# Side-chain substitutions in a minibinder against a bacterial nucleotidyltransferase domain protein

The target was a bacterial polymerase beta nucleotidyltransferase domain-containing protein.

Target sequence: MALAKLDVKPEEWKAISQILKTYAPLYEVWAFGSRVRGKAKQFSDLDLVIITHQALSLSEYAILKEAFDESDLPFKVDIVVDWAATSVASREIIKANKMIVQSAQNKIGKN

Starting minibinder sequence: PSFRELAHRAREAFERGDAGRVRGLLREVGAHIRAMAPVDPAIVAMVEENLAAAFEAVDDPDAPLSKFEWIERQLVKNWRRLEEKRRAQ

Computed backbone of the complex, before any changes:
Amino acid sequence: MALAKLDVKPEEWKAISQILKTYAPLYEVWAFGSRVRGKAKQFSDLDLVIITHQALSLSEYAILKEAFDESDLPFKVDIVVDWAATSVASREIIKANKMIVQSAQNKIGKN
Amino acid sequence: PSFRELAHRAREAFERGDAGRVRGLLREVGAHIRAMAPVDPAIVAMVEENLAAAFEAVDDPDAPLSKFEWIERQLVKNWRRLEEKRRAQ
């Protein structure tokens, strides 16, 4: 099976997915930007967006940002935490070139 | 000047747009890194990658200050890890 792949090494993917599972387990998360479009340079940022109806709290964002900053990843991880405030035009651009890297947990059922 | 001070001055020079000064300071940072090569080659490699990312940011007219600030934090963090390893020897 050929996977539409996030442009990161296997060990980097393991670190990324573990951080998301640990500190943002309930949220759907998309990658977008150069590492999805196949245009990444060696040190290109990884662009993530947390798909929510409300912005993440300051504490949730700070914990997640710190986890990525303290990891051994060789690139910066930029996290969009205010999806609800993102313009329609920007949402469409992101949707057009996204990879879903974590699905939402269904703990709350269909709330 | 200490490694931390060199990295901080490089970030300040980057903020001013003084690419020549940034490159000069980054070369001094590189000299500090190379002197630590025997301590822990894996950590040295990480600091070298941080340094390479810094040079790339200097050469990128669109690189934001926030990216260089992140790189500065990585340089300082990984240098501290090297110094801790050296002291344990």

All structures and binding effects described here came from computation, and none from measurement.

## A53Y

The substitution A53Y, in helix 3 of the binder, gave lower predicted affinity than the starting design. Alanine had rested against target F43, and tyrosine kept that contact while adding a hydrogen bond to the F43 backbone. However, binder E56 and K67 lost their own contacts with F43, suggesting that the large ring displaced its neighbours.

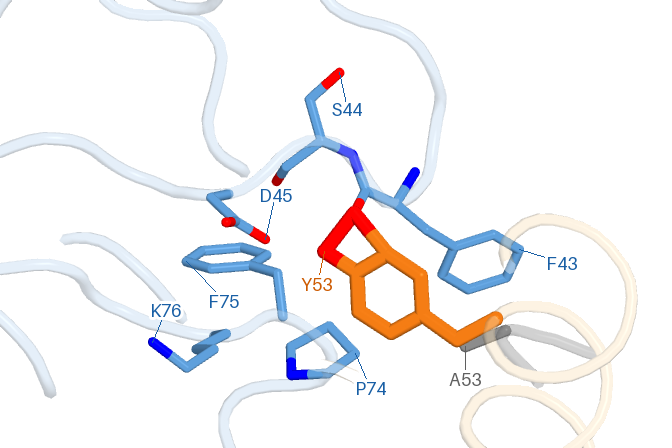
A53Y, with the old side chain in gray, the new one in orange and target residues, including F43, D45 and P74, in blue. Only one of the repeated predictions is pictured each time, with dashes for its possible hydrogen bonds; some don't hold up in repeat predictions, and the text doesn't count them.

## K77N

With K77N, in binder helix 4, the modelled interface deteriorated sharply. The lysine had hydrogen-bonded to the backbone of target D69 and S71 and lain against E70. The mutant could not be placed reliably on the target, perhaps because asparagine, although a hydrogen-bond donor, lacks lysine's reach and charge.

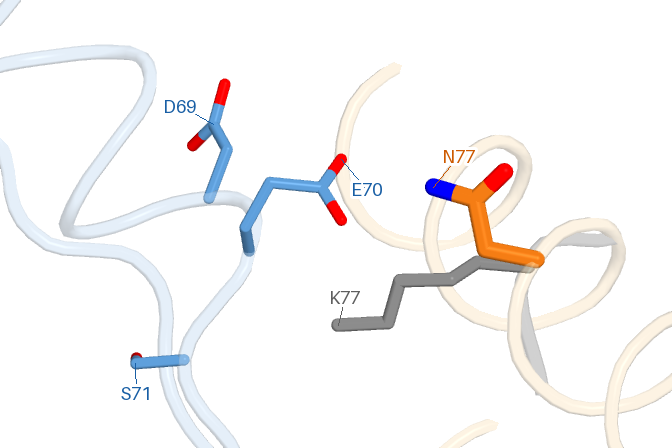
K77N overlaid on the earlier design's pose, beside target D69, E70 and S71.

## K77V

Predicted affinity was also far lower for K77V, and no dependable binding arrangement emerged. Valine's short, branched side chain cannot donate hydrogen bonds to the target backbone. With polar and nonpolar replacements faring alike, lysine's length and charge seemed the likely requirements.

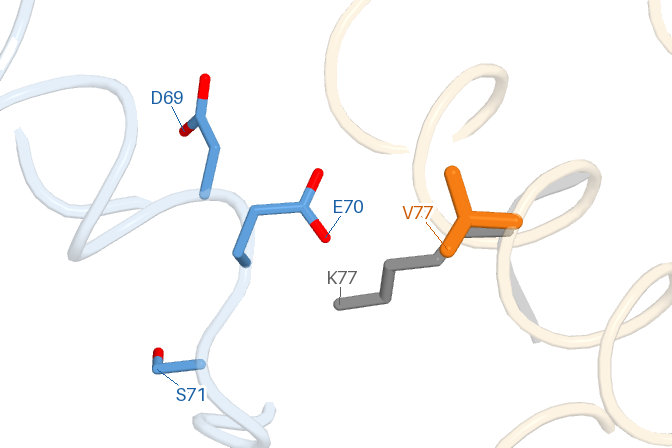
K77V superposed on the earlier design's pose, with target D69, E70 and S71.

## W70F and N78R

Combining W70F and N78R in helix 4 lowered predicted affinity. Phenylalanine preserved the packing against target F75 and K76 but, having no ring NH, gave up the hydrogen bond to D69. Binder R78 bonded to the backbone of target S71, where N78 had made no lasting contact.

Binder K77 lost its bond to S71 and gained a salt bridge to target E70, while binder E56 gained a bond to the F43 backbone. The salt bridges of binder R73 and R81 disappeared. Neither substitution could be blamed alone.

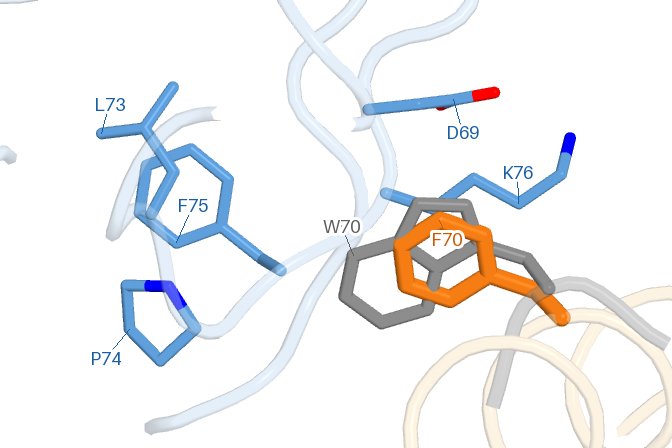
W70F among target D69, P74, F75 and K76.

## K67E and K77I

The helix 4 mutant carrying K67E and K77I had far lower predicted affinity. Binder K67 had formed a salt bridge with target D45 and a hydrogen bond to the F43 backbone. Glutamate would be expected to repel D45, and isoleucine cannot supply the hydrogen bonds of K77. Both explanations remained inferences, since the mutant's placement was uncertain.

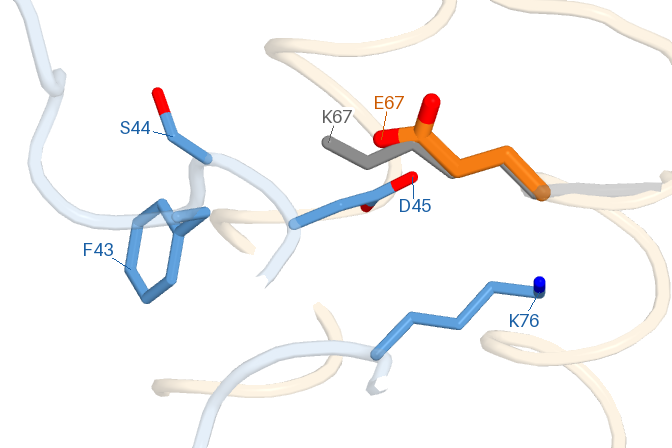
K67E set onto the earlier design's pose, near target F43, S44 and D45.

## W70N and Q74Y

The modelled interface deteriorated severely when W70N and Q74Y were introduced into helix 4. Both original residues had hydrogen-bonded to target D69, and the tryptophan had also covered F75 and K76. No convincing complex was obtained, so the loss of the broad indole ring could not be separated from possible crowding by tyrosine.

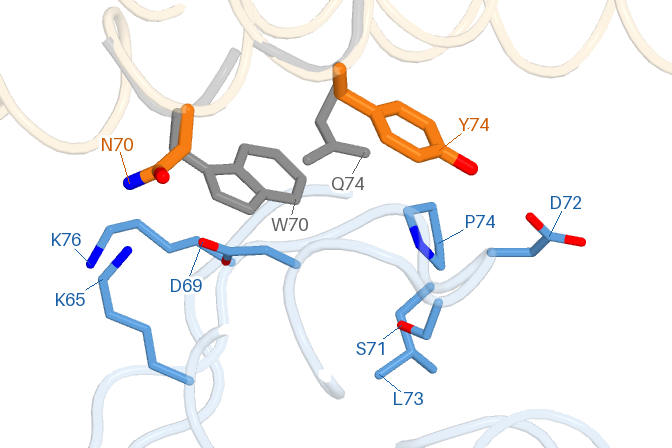
W70N and Q74Y overlaid on the earlier design's pose, with target residues including D69, P74 and K76.

## E49Q and Q74E

E49Q in helix 3, together with Q74E in helix 4, reduced predicted affinity. Binder E49 had packed against target F43 and P74, whereas glutamine only grazed them. Binder E74 lacked the former hydrogen bond to the backbone of target D69, and binder W70 and R73 lost their bonds to D69 too. Placing a carboxylate beside this acidic residue may have contributed.

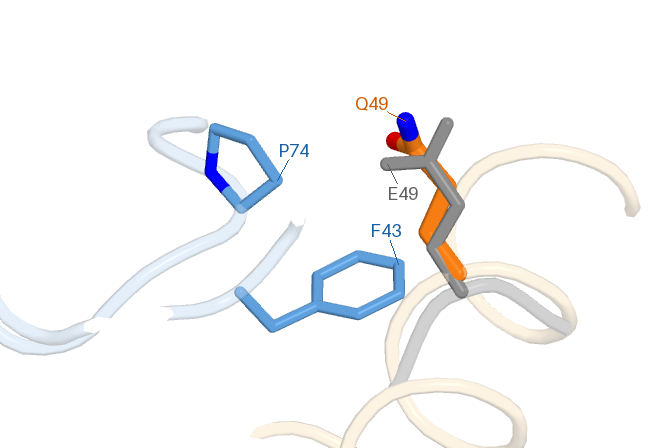
E49Q next to target F43 and P74.

## M46N

The modelled interface improved with M46N in helix 3, and this mutant replaced the starting design as the running best. Methionine and asparagine both lay against target D72, so the contacts did not explain the gain. A shorter, less flexible side chain may simply have fitted better beside this loop.

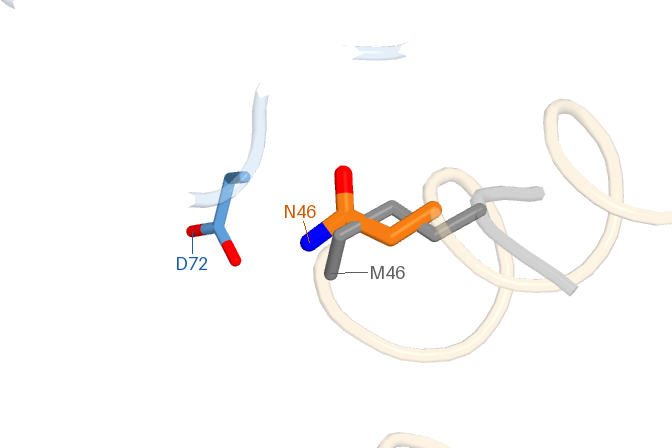
M46N facing target D72.

## N46L and E56D

N46L and E56D, both in helix 3, raised predicted affinity further and were carried forward. Leucine still touched target D72, arguing against a strict need for polarity at binder position 46. The shorter aspartate kept contact with target F43 but no longer reached K41, which E56 had touched in the running best. Binder K77 also gained a hydrogen bond to the backbone of target E70. The share owed to each substitution was unresolved.

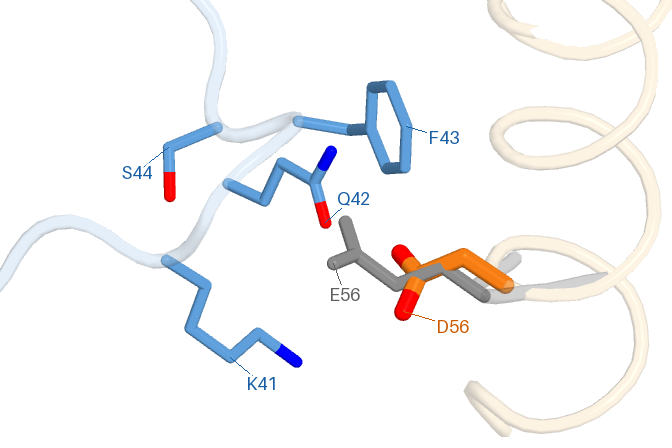
E56D alongside target K41, Q42, F43 and S44.

## K67N and N78S

Predicted affinity fell far below that of the running best with K67N and N78S, and the binder had no well-defined position. N78 had made no steady contact, whereas K67 had engaged target D45 and the F43 backbone. Losing that long, positive side chain was the likelier cause, although it was not tested alone.

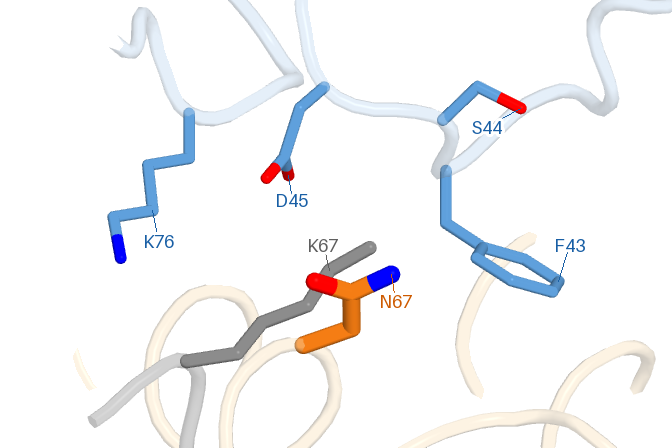
K67N near target F43, S44, D45 and K76.

## K67Y and K77N

Pairing K67Y with K77N made the modelled interface deteriorate greatly. The binder sat differently on the target, with Y67 hydrogen-bonding to target Q42 and leaning on Q42, F43 and P74. The salt bridge to target D45 was gone, and binder N77 retained none of lysine's bonds to the backbone of target D69, E70 and S71. The new aromatic contacts apparently did not compensate.

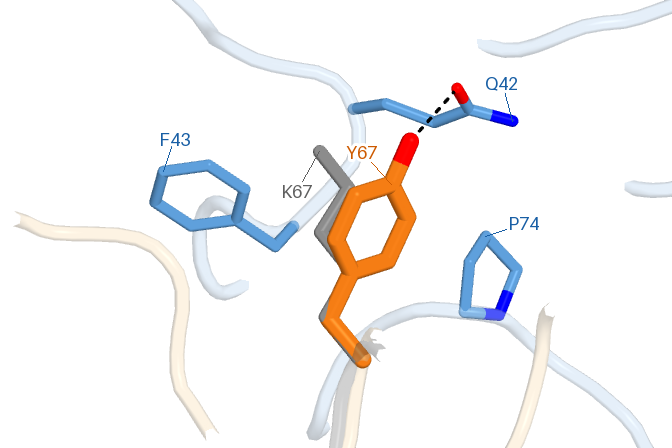
K67Y with target Q42, F43 and P74, the old binder superposed on the new pose.

## D56I and K77G

The mutant with D56I and K77G showed much lower predicted affinity and could not be positioned with confidence. Binder D56 had touched target F43, and isoleucine's effect there was unknown. Glycine removed the side chain that had held the target backbone from D69 to S71, and its flexibility may also have weakened helix 4.

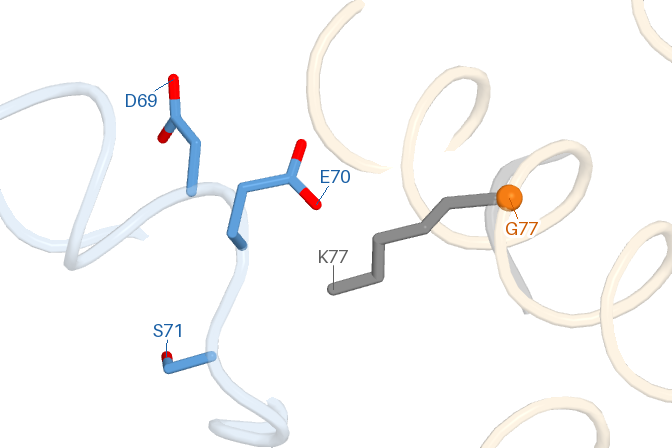
K77G placed on the earlier design's pose, beside target D69, E70 and S71.

## D60S and K67Y

A large drop in predicted affinity followed D60S, in a binder loop, combined with K67Y. No trustworthy arrangement was found. D60 had lacked a steady target partner, so suspicion fell on the lost pairing of binder K67 with target D45. Retaining K77 was not enough in this mutant.

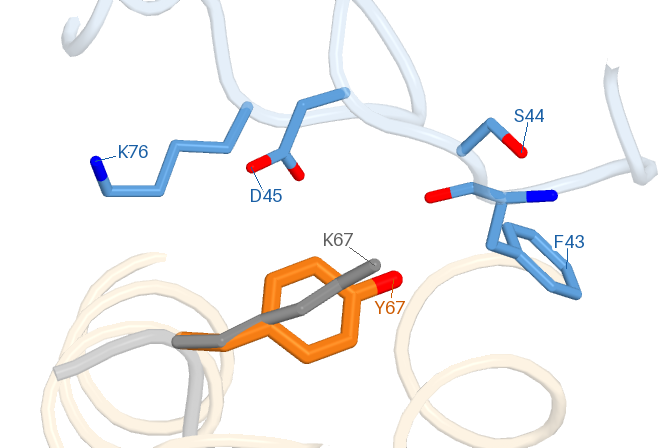
K67Y overlaid on the earlier design's pose, near target F43, D45 and K76.

## K67R and R73K

With K67R and R73K in helix 4, the modelled interface improved, and both substitutions entered the running best. Arginine maintained the salt bridge to target D45 without the hydrogen bond to the F43 backbone, suggesting that charge mattered more than that bond.

Binder K73 formed a salt bridge with target D69, which R73 had made in the starting design but had since lost, and it remained close to the like-charged target K65. Binder D60 also paired with target K41. Better charge pairing plausibly explained the gain, though neither substitution was isolated.

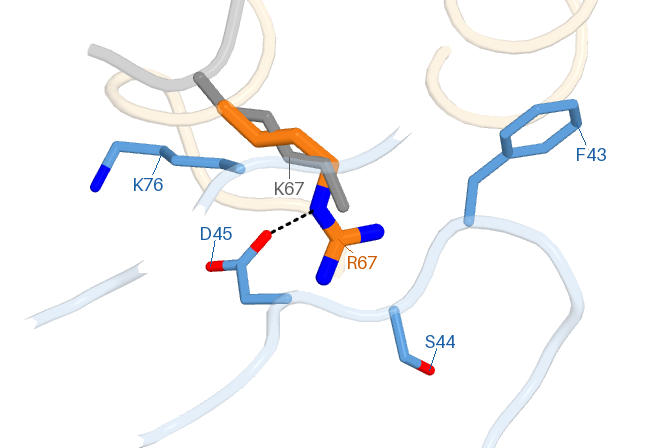
K67R with target F43, S44, D45 and K76.

## E49L

E49L left predicted affinity essentially unchanged, so the running best kept E49. Glutamate had lain against target F43 and P74, while leucine touched only P74. The negative charge seemed dispensable at this helix 3 position, but a hydrophobic replacement brought no evident advantage.

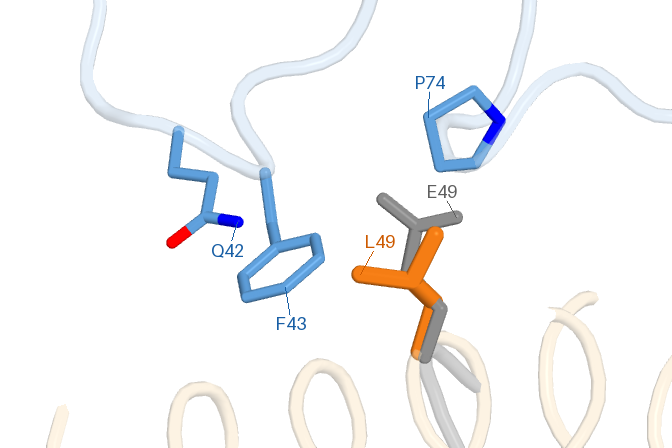
E49L beside target Q42, F43 and P74.

## D56M and R67Y

D56M and R67Y together caused the modelled interface to deteriorate sharply, leaving the binder's placement unresolved. Tyrosine could not reproduce the salt bridge to target D45, consistent with the other mutants lacking a positive charge at binder position 67. Any effect of methionine beside target F43 could not be distinguished.

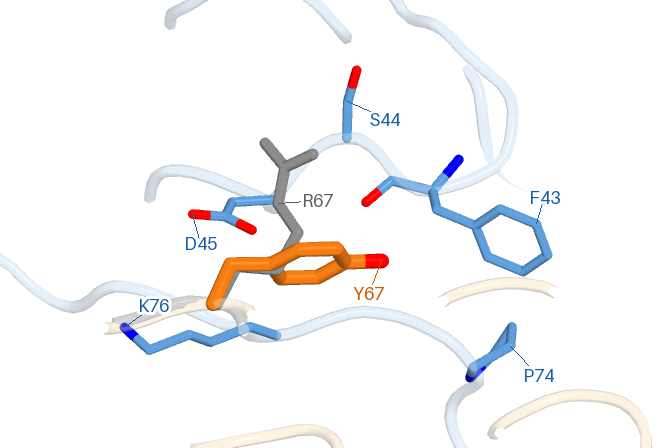
R67Y set onto the earlier design's pose, with target F43, D45 and P74.

## The resulting design

The best design overall carried M46L, E56D, K67R and R73K, and its predicted affinity was far higher than that of the start. Its complex was modelled with confidence.

Final sequence: PSFRELAHRAREAFERGDAGRVRGLLREVGAHIRAMAPVDPAIVALVEENLAAAFDAVDDPDAPLSRFEWIEKQLVKNWRRLEEKRRAQ

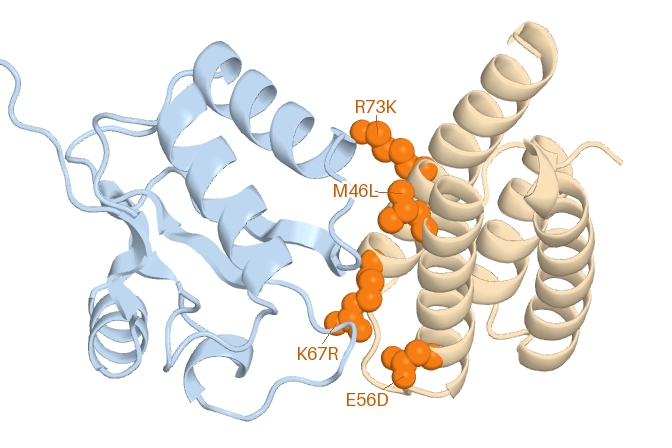
The whole final complex, with the target in pale blue, the binder in pale orange and the side chains that differ from the start as orange spheres.

## What the target wanted from a binder

The predictions favoured long, positive side chains along binder helix 4, facing the target's acidic groups and exposed backbone. Binder R67, K73 and R81 paired with target D45, D69 and D72, respectively, while binder K77 hydrogen-bonded to the backbone of D69 and S71. Among them, binder W70 offered both a hydrogen bond to D69 and a broad ring against target P74, F75 and K76.

On helix 3, the favoured side chains were of modest size. Binder A52, A53 and D56 gathered around target F43, and L46 met target D72. Binder position 49 accepted glutamate or leucine beside target P74. In the adjoining binder loop, acidic D60 complemented target K41.

Above all, the predictions argued against replacing binder K77 or removing the positive charge at position 67. Every such mutant had far lower predicted affinity, although position 67 was never changed alone. They also disfavoured a bulky ring at position 53 and, on the evidence of paired substitutions only, replacement of binder W70 or Q74.